# A nanobody interface on a DUF1883 protein

## The starting design

The target is a DUF1883 domain-containing protein from Enterobacter bugandensis, possibly a single domain of it. The binder is a 122-residue nanobody.

Target sequence: MDNVVAEKLFLKENDGVRVNSNDRCAIFLLNDFELNSFISALKRGMLTPVYQSTPVEVFSPSSEIWNVVICFQGAARKIRFNMERIESLD

Starting nanobody: QVQLQESGGGLVQPGGSLRLSCSASGSTFNIYIMGWYRQALGKQRELVANINIRGKTRYIDSVKGRFTISRDNAKNMVYLQMNSLKPEDTAVYFCNAIKQLGRGFIQQASYWGQGTQVTVSS

Residues are numbered sequentially along each chain, without an antibody numbering scheme. All structures and outcomes here are computed, and no statement about binding has been checked by experiment.

The nanobody's Ile33 (CDR1), Leu47 (framework) and Ile98 (CDR3) gather around Phe59 on a target strand, while its Tyr37 hydrogen-bonds to target Glu57. In CDR2, Arg54 forms a salt bridge with target Glu13, Lys56 rests against target Asn14, and Arg58 bonds to the target backbone at Asn14 and Glu87. In CDR3, Phe105 meets Ser37 and Phe38 on a target helix, and Gln107, Gln108 and Ser110 hydrogen-bond to target Val50, Phe59 and Gln52, respectively.

Each round makes replacements in the nanobody and compares the result with the reference, the best design up to that point.

## CDR2 and CDR3 contacts

Round 1 tests p.Arg54Ala/p.Arg103Ala, and the predicted effect is strongly negative. Arg54 supplies the salt bridge to target Glu13, while Arg103 only grazes target Glu34. The variant cannot be placed reliably. Removing positive charge near acidic residues may be responsible, but the replacements cannot be separated.

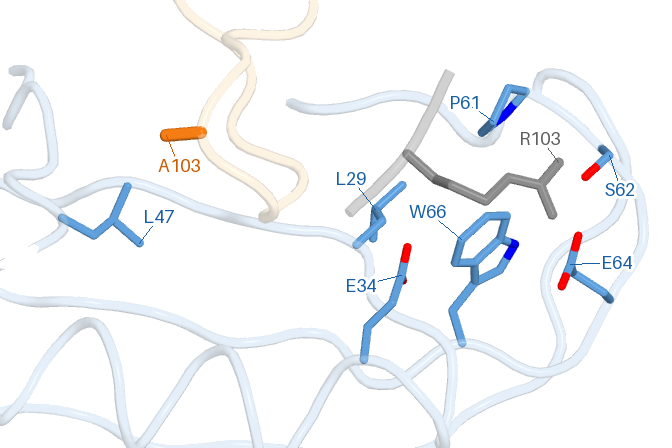
p.Arg103Ala near target Glu34, Leu47 and Glu64, with the variant overlaid on the earlier pose (old side chain gray, new orange, target residues blue). Here and below, any dashes link polar atoms that lie close in one sampled model; a bond that most other predictions lack is treated as absent in the text.

Round 2, p.Ile98Thr/p.Ser110Asp, has a negative predicted effect. In the reference, Ile98 lies against target Phe59 and the Ser110 backbone bonds to target Gln52. The variant's pose is uncertain. Threonine offers the ring less nonpolar surface, and aspartate brings negative charge near target Glu57, so either could contribute.

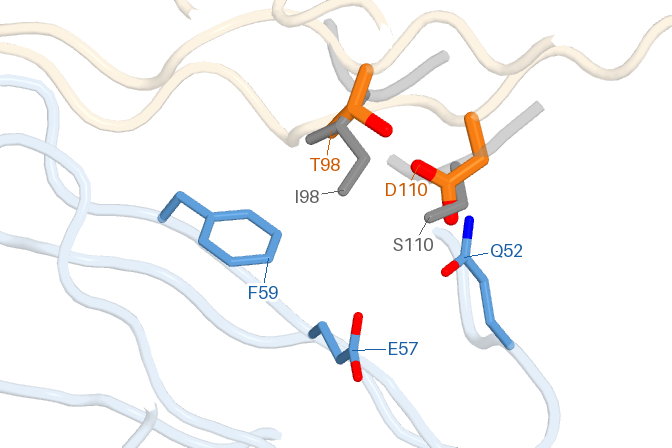
p.Ile98Thr/p.Ser110Asp with target Gln52, Glu57 and Phe59.

For p.Ser110Asn in round 3, the predicted effect is negative. Asn110 keeps the backbone bond to target Gln52 and adds a bond to the target Glu57 backbone. These contacts do not explain the decline, and an extra hydrogen bond evidently need not improve a design.

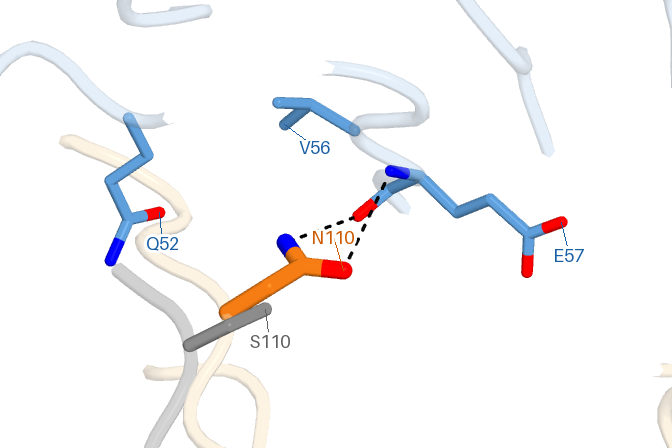
p.Ser110Asn with target Gln52, Val56 and Glu57.

Round 4 introduces p.Asn52Tyr, with a strongly negative predicted effect. Asn52 sits at the edge of contact with target Glu13 and Asn14, and the tyrosine variant has no dependable pose. A bulky side chain probably crowds this polar site.

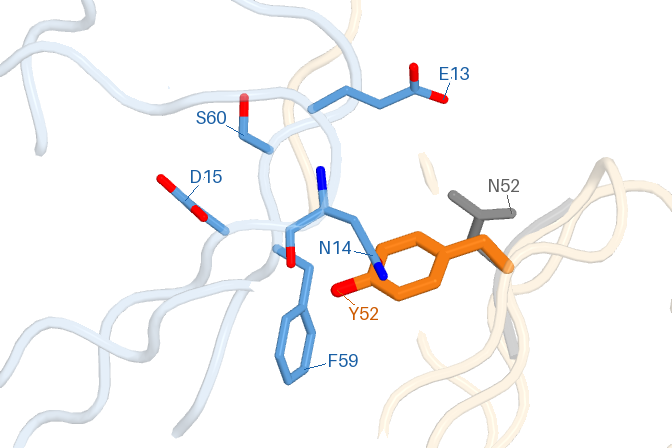
p.Asn52Tyr, overlaid on the earlier pose, with target Glu13, Asn14, Asp15 and Phe59.

## The helix, the Phe59 strand and their surroundings

In round 5, p.Phe105Trp/p.Ala109Gln is predicted to be neutral. Trp105 retains phenylalanine's contacts with target Ser37 and Phe38, extends to Glu34 and Ala41, and bonds to the Glu34 backbone. Gln109, like alanine, only skims the target. The helix appears to accept a larger ring, but the pair brings no net gain.

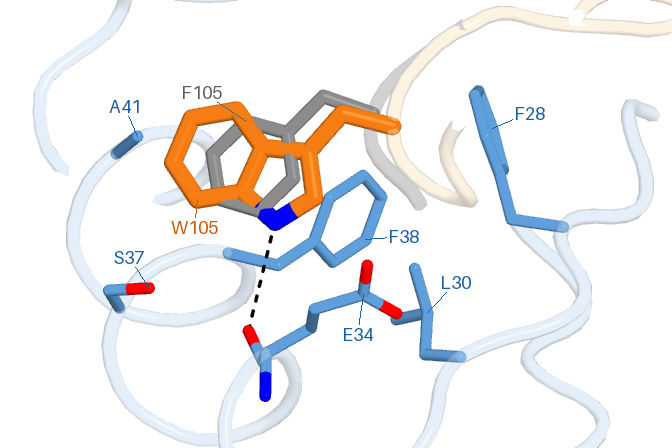
p.Phe105Trp with target Glu34, Ser37, Phe38 and Ala41.

Round 6 makes p.Ile33Val/p.Ile106Phe. The predicted effect is positive, and the pair enters the reference. The shorter Val33 loosens the contact with target Phe59, and Phe106 brushes target Phe28 as lightly as isoleucine does. Neither contact explains the gain, and neither replacement can be credited alone.

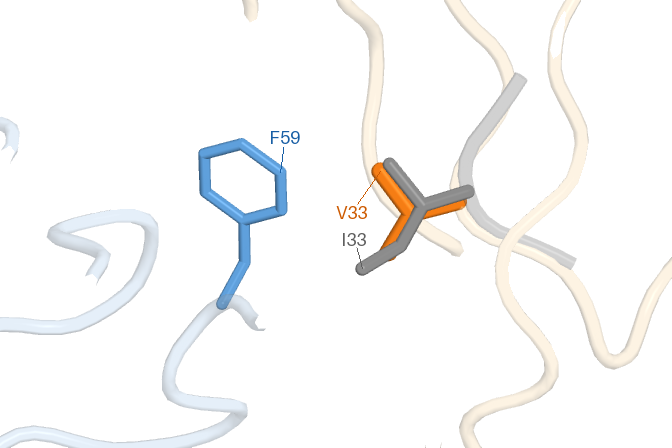
p.Ile33Val with target Phe59.

With p.Arg54Asp/p.Arg58Ser in round 7, the predicted effect is strongly negative. Reference Arg54 pairs with target Glu13, while Arg58 bonds to the target Asn14 backbone and reaches Phe59 and Ile86. No reliable complex emerges. Aspartate would be expected to repel Glu13, and serine is probably too short to span the arginine's partners.

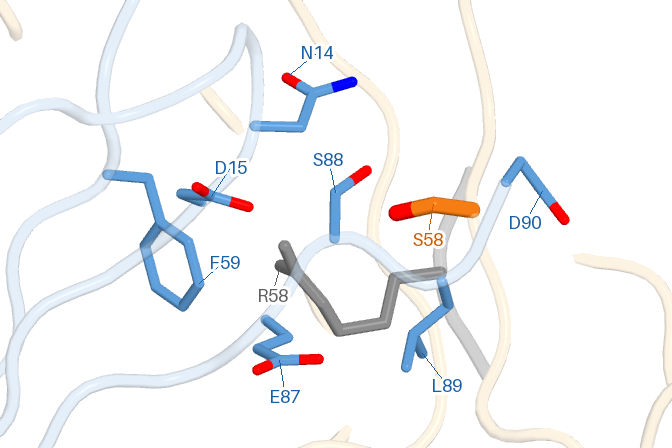
p.Arg58Ser with target Asn14, Asp15, Phe59 and Glu87.

Round 8, p.Lys56Arg/p.Phe105Arg, gives a strongly negative predicted effect. Arg56 trades lysine's bond to the target Glu13 backbone for salt bridges with target Glu13 and Asp90. Arg105 makes no persistent contact, whereas Phe105 in this reference covers target Glu34, Ser37, Phe38, Ala41 and Leu47. Losing that largely nonpolar packing plausibly outweighs the new charge pairs, although neither replacement is isolated.

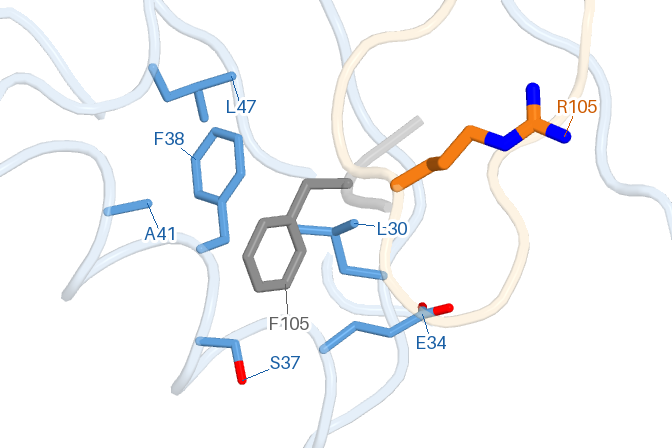
p.Phe105Arg with target Glu34, Ser37, Phe38, Ala41 and Leu47.

Round 9 examines p.Ile98Tyr, whose predicted effect is strongly negative. Isoleucine fits against target Phe59, but the tyrosine variant finds no trustworthy pose. Together with round 2, this suggests that the site suits a medium-sized aliphatic side chain.

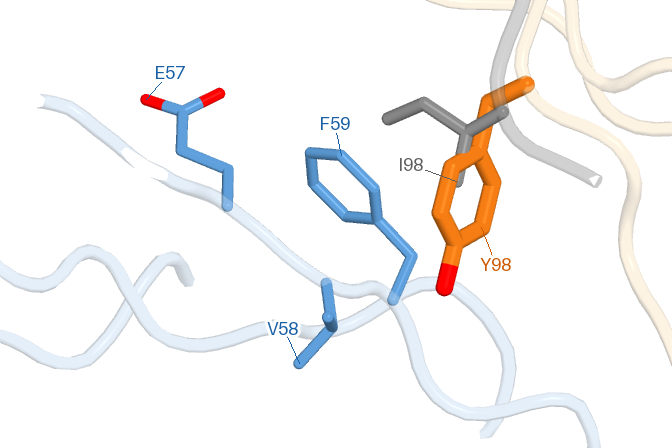
p.Ile98Tyr with target Glu57, Val58 and Phe59.

For round 10, p.Phe105Tyr/p.Ser110Met, the predicted effect is strongly negative. With the pose unresolved, neither the Phe105 contact with the target helix nor the Ser110 bond to target Gln52 has a clear counterpart. Tyrosine's hydroxyl may fit poorly, but tryptophan is tolerated at 105 and asparagine is unfavorable at 110, so methionine is also a suspect.

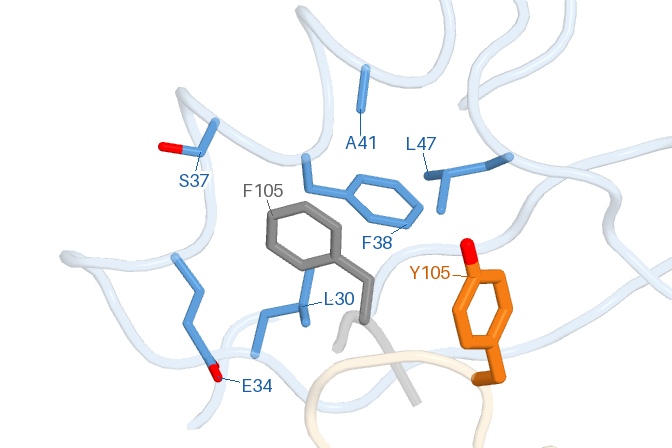
p.Phe105Tyr, overlaid on the earlier pose, with target Leu30, Glu34, Phe38 and Leu47.

## The region around target Glu13

Round 11 tests p.Arg54Asn, and the predicted effect is neutral. A hydrogen bond to target Glu13 takes the place of the salt bridge. Position 54 thus appears to need no positive charge if its side chain can donate a hydrogen bond. The reference keeps arginine.

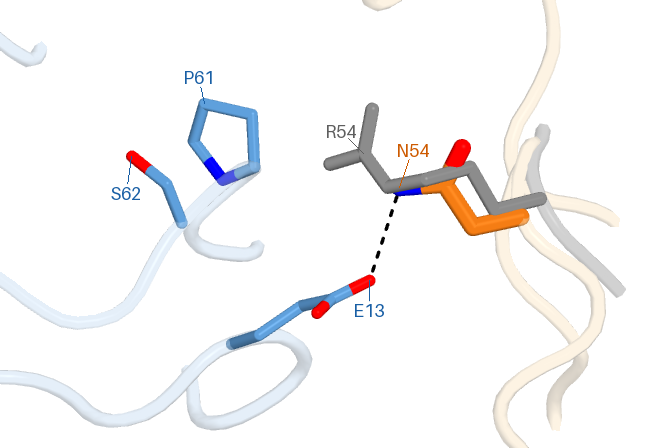
p.Arg54Asn with target Glu13, Pro61 and Ser62.

In round 12, p.Arg54Pro/p.Phe106Leu has a strongly negative predicted effect. The variant cannot be positioned with confidence. Proline cannot donate a bond to target Glu13 and may distort CDR2, while leucine replaces a ring that only grazes target Phe28. The former seems the likelier cause, but the pairing leaves this open.

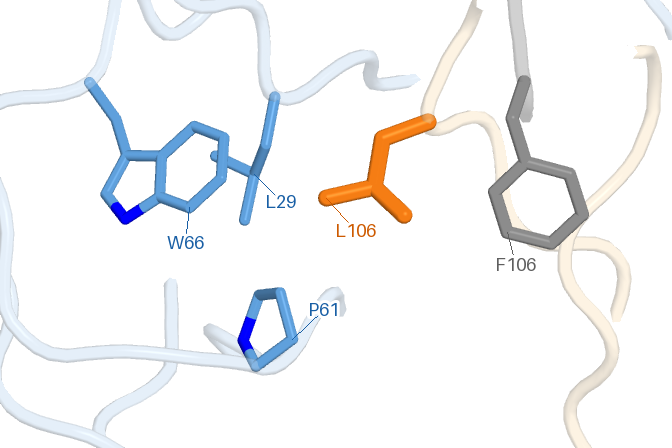
p.Phe106Leu with target Leu29, Pro61 and Trp66.

Round 13 brings p.Lys56Asn and a negative predicted effect. Lysine lies along target Glu13 and bonds to its backbone, whereas asparagine only skims target Asn14. The binder also loses bonds from Asn52 to target Glu13 and from Gln100 to target Phe59, though Gly104 gains a backbone bond with target Leu29. The shorter side chain probably supports CDR2 less well.

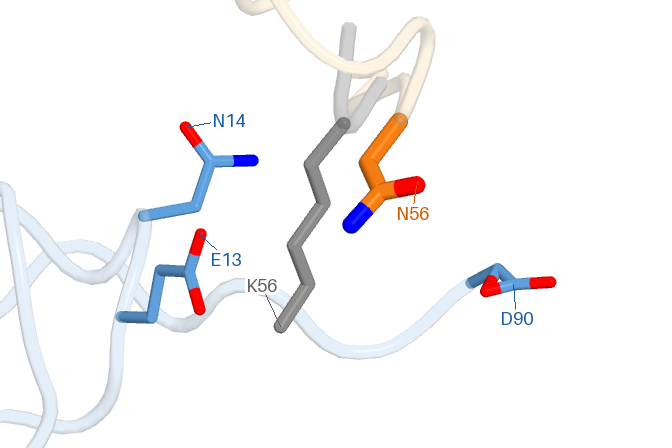
p.Lys56Asn with target Glu13, Asn14 and Asp90.

## CDR1 and the neighboring loops

For p.Tyr32Asn in round 14, the predicted effect is positive, and the variant becomes the reference. Neither residue contacts the target consistently. Elsewhere, Val33, Leu101 and Phe105 gain packing against target Phe59, Val50 and Phe28, respectively, while Arg58 and Gln100 give up some contacts. The benefit is presumably indirect, through the way the loops settle.

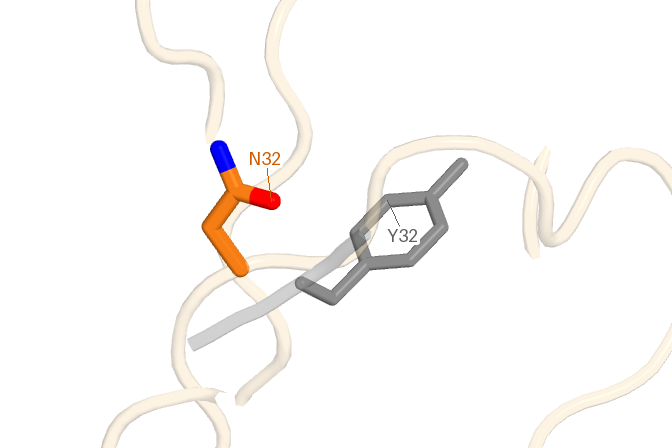
p.Tyr32Asn, with no target residue near enough to be drawn.

Round 15 combines p.Val33Ile/p.Thr57Ser, with a strongly negative predicted effect. Ile33 meets target Phe59 as valine does, and Ser57 grazes target Asn14 as threonine does. However, Lys56 loses its packing against target Asn14, and Gln108 loses its backbone pairing with target Ile27. Framework Lys64 gains a bond to target Leu89. The pattern suggests a small shift of the whole binder.

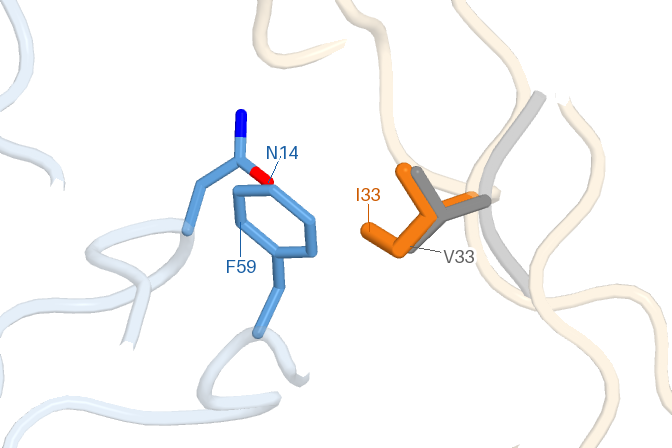
p.Val33Ile with target Asn14 and Phe59.

The predicted effect of p.Asn52Arg/p.Ile98Asn in round 16 is strongly negative. Arg52 fails to keep asparagine's hydrogen bond to target Glu13, while Asn98 still touches target Phe59. The Arg54 salt bridge and the Arg58 bond to target Asn14 disappear, and binder Ser110 and Trp112 pick up target Val56 and Pro55. Crowding at 52 or polarity at 98 may tilt the nanobody away from the Glu13 region.

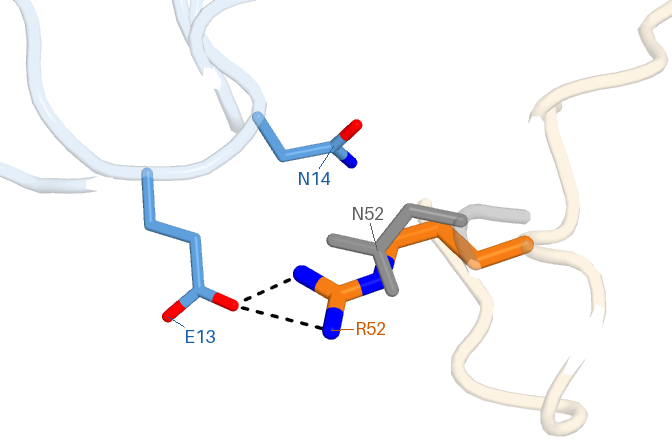
p.Asn52Arg with target Glu13 and Asn14.

Round 17 takes p.Thr57Ser alone. Its predicted effect is neutral, and the reference stands. The light contact with target Asn14 persists, although Val33 loses its packing against target Phe59. This points to Ile33, alone or together with Ser57, as the source of the decline in round 15.

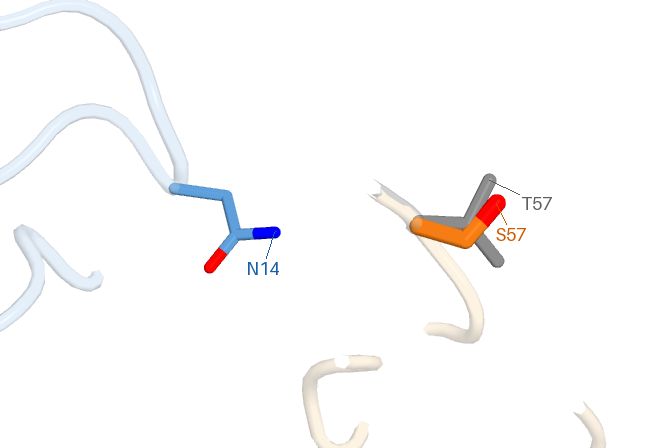
p.Thr57Ser with target Asn14.

## CDR3 and its partner loop, CDR2

In round 18, p.Gln107Ser produces a strongly negative predicted effect. Glutamine lies across target Ala26, Phe28 and Val50 and bonds to the Val50 backbone, whereas serine reaches only Phe28. Binder Val33, Leu101 and Gln108 also lose contacts, while Phe106 gains target Leu29 and Pro61. Glutamine's length and amide apparently help hold CDR3 in place.

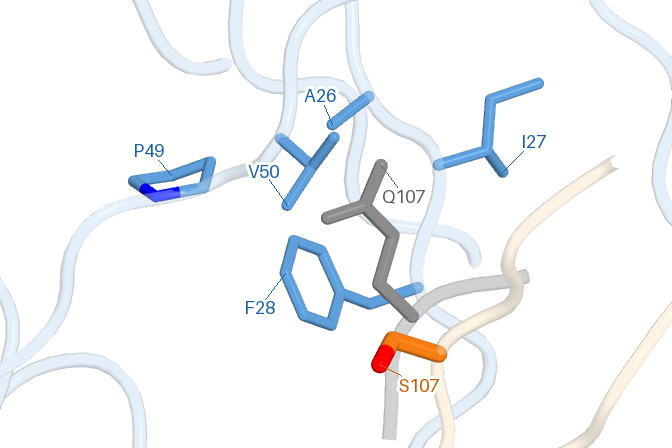
p.Gln107Ser with target Ala26, Phe28 and Val50.

Round 19 tests p.Arg54Asn/p.Gly104Glu. The predicted effect is positive, and both replacements are retained. Asn54 hydrogen-bonds to target Glu13 in place of the salt bridge. Glu104 has no lasting contact, where glycine grazes target Glu34. Phe105 gains target Leu30, and Arg58 loses its bond to the target Glu87 backbone. Since p.Arg54Asn is neutral on an earlier reference, Glu104 may help by shaping CDR3, but it is never tested alone.

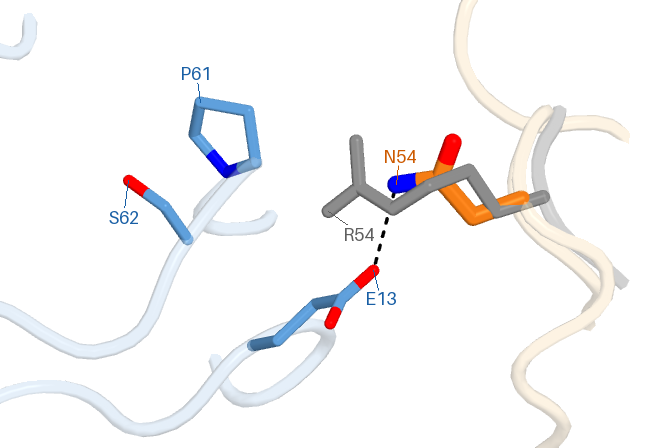
p.Arg54Asn with target Glu13, Pro61 and Ser62.

## The resulting interface

The round 19 design is the best overall and carries p.Tyr32Asn/p.Ile33Val/p.Arg54Asn/p.Gly104Glu/p.Ile106Phe. Its predicted interface is confident and far better than that of the starting design.

Final nanobody: QVQLQESGGGLVQPGGSLRLSCSASGSTFNINVMGWYRQALGKQRELVANININGKTRYIDSVKGRFTISRDNAKNMVYLQMNSLKPEDTAVYFCNAIKQLGREFFQQASYWGQGTQVTVSS

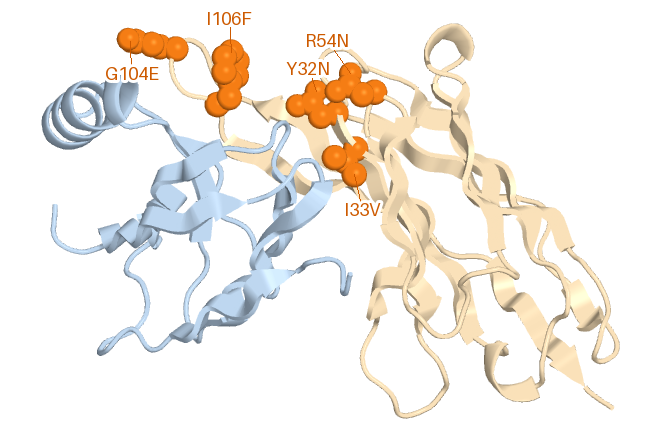
The final complex, with the target pale blue, the binder pale orange and the side chains that differ from the start shown as orange spheres.

## What the target asks of a binder

Around target Phe59, the predictions favor compact aliphatic side chains, namely binder Val33 and Ile98. At the target helix and nearby Phe28, Leu30 and Leu47, they favor a hydrophobic ring at binder position 105, with phenylalanine retained and tryptophan tolerated. Along the rest of CDR3, the favored design uses Gln107 to span target Ala26, Phe28 and Val50, Gln108 to bond to the target backbone at Ile27 and Phe59, and a small Ser110 beside target Gln52.

At target Glu13, Asn14 and Asp15, the predictions favor hydrogen-bond donors of suitable length. These are a small Asn52, asparagine or arginine at 54, and the long Lys56 and Arg58, the latter forming a salt bridge with Asp15 in the final model. Asn32, Glu104 and Phe106 belong to the favored design despite little or no direct contact, so loop positions outside the interface deserve attention.

The predictions argue against bulk at binder positions 52 and 98, shortening at 56 and 107, and enlarging 110. On the weaker evidence of paired replacements, they also discourage removing the donor at 54, shortening 58, making 98 polar, or placing a charge at 105. Added hydrogen bonds or salt bridges do not by themselves raise predicted binding.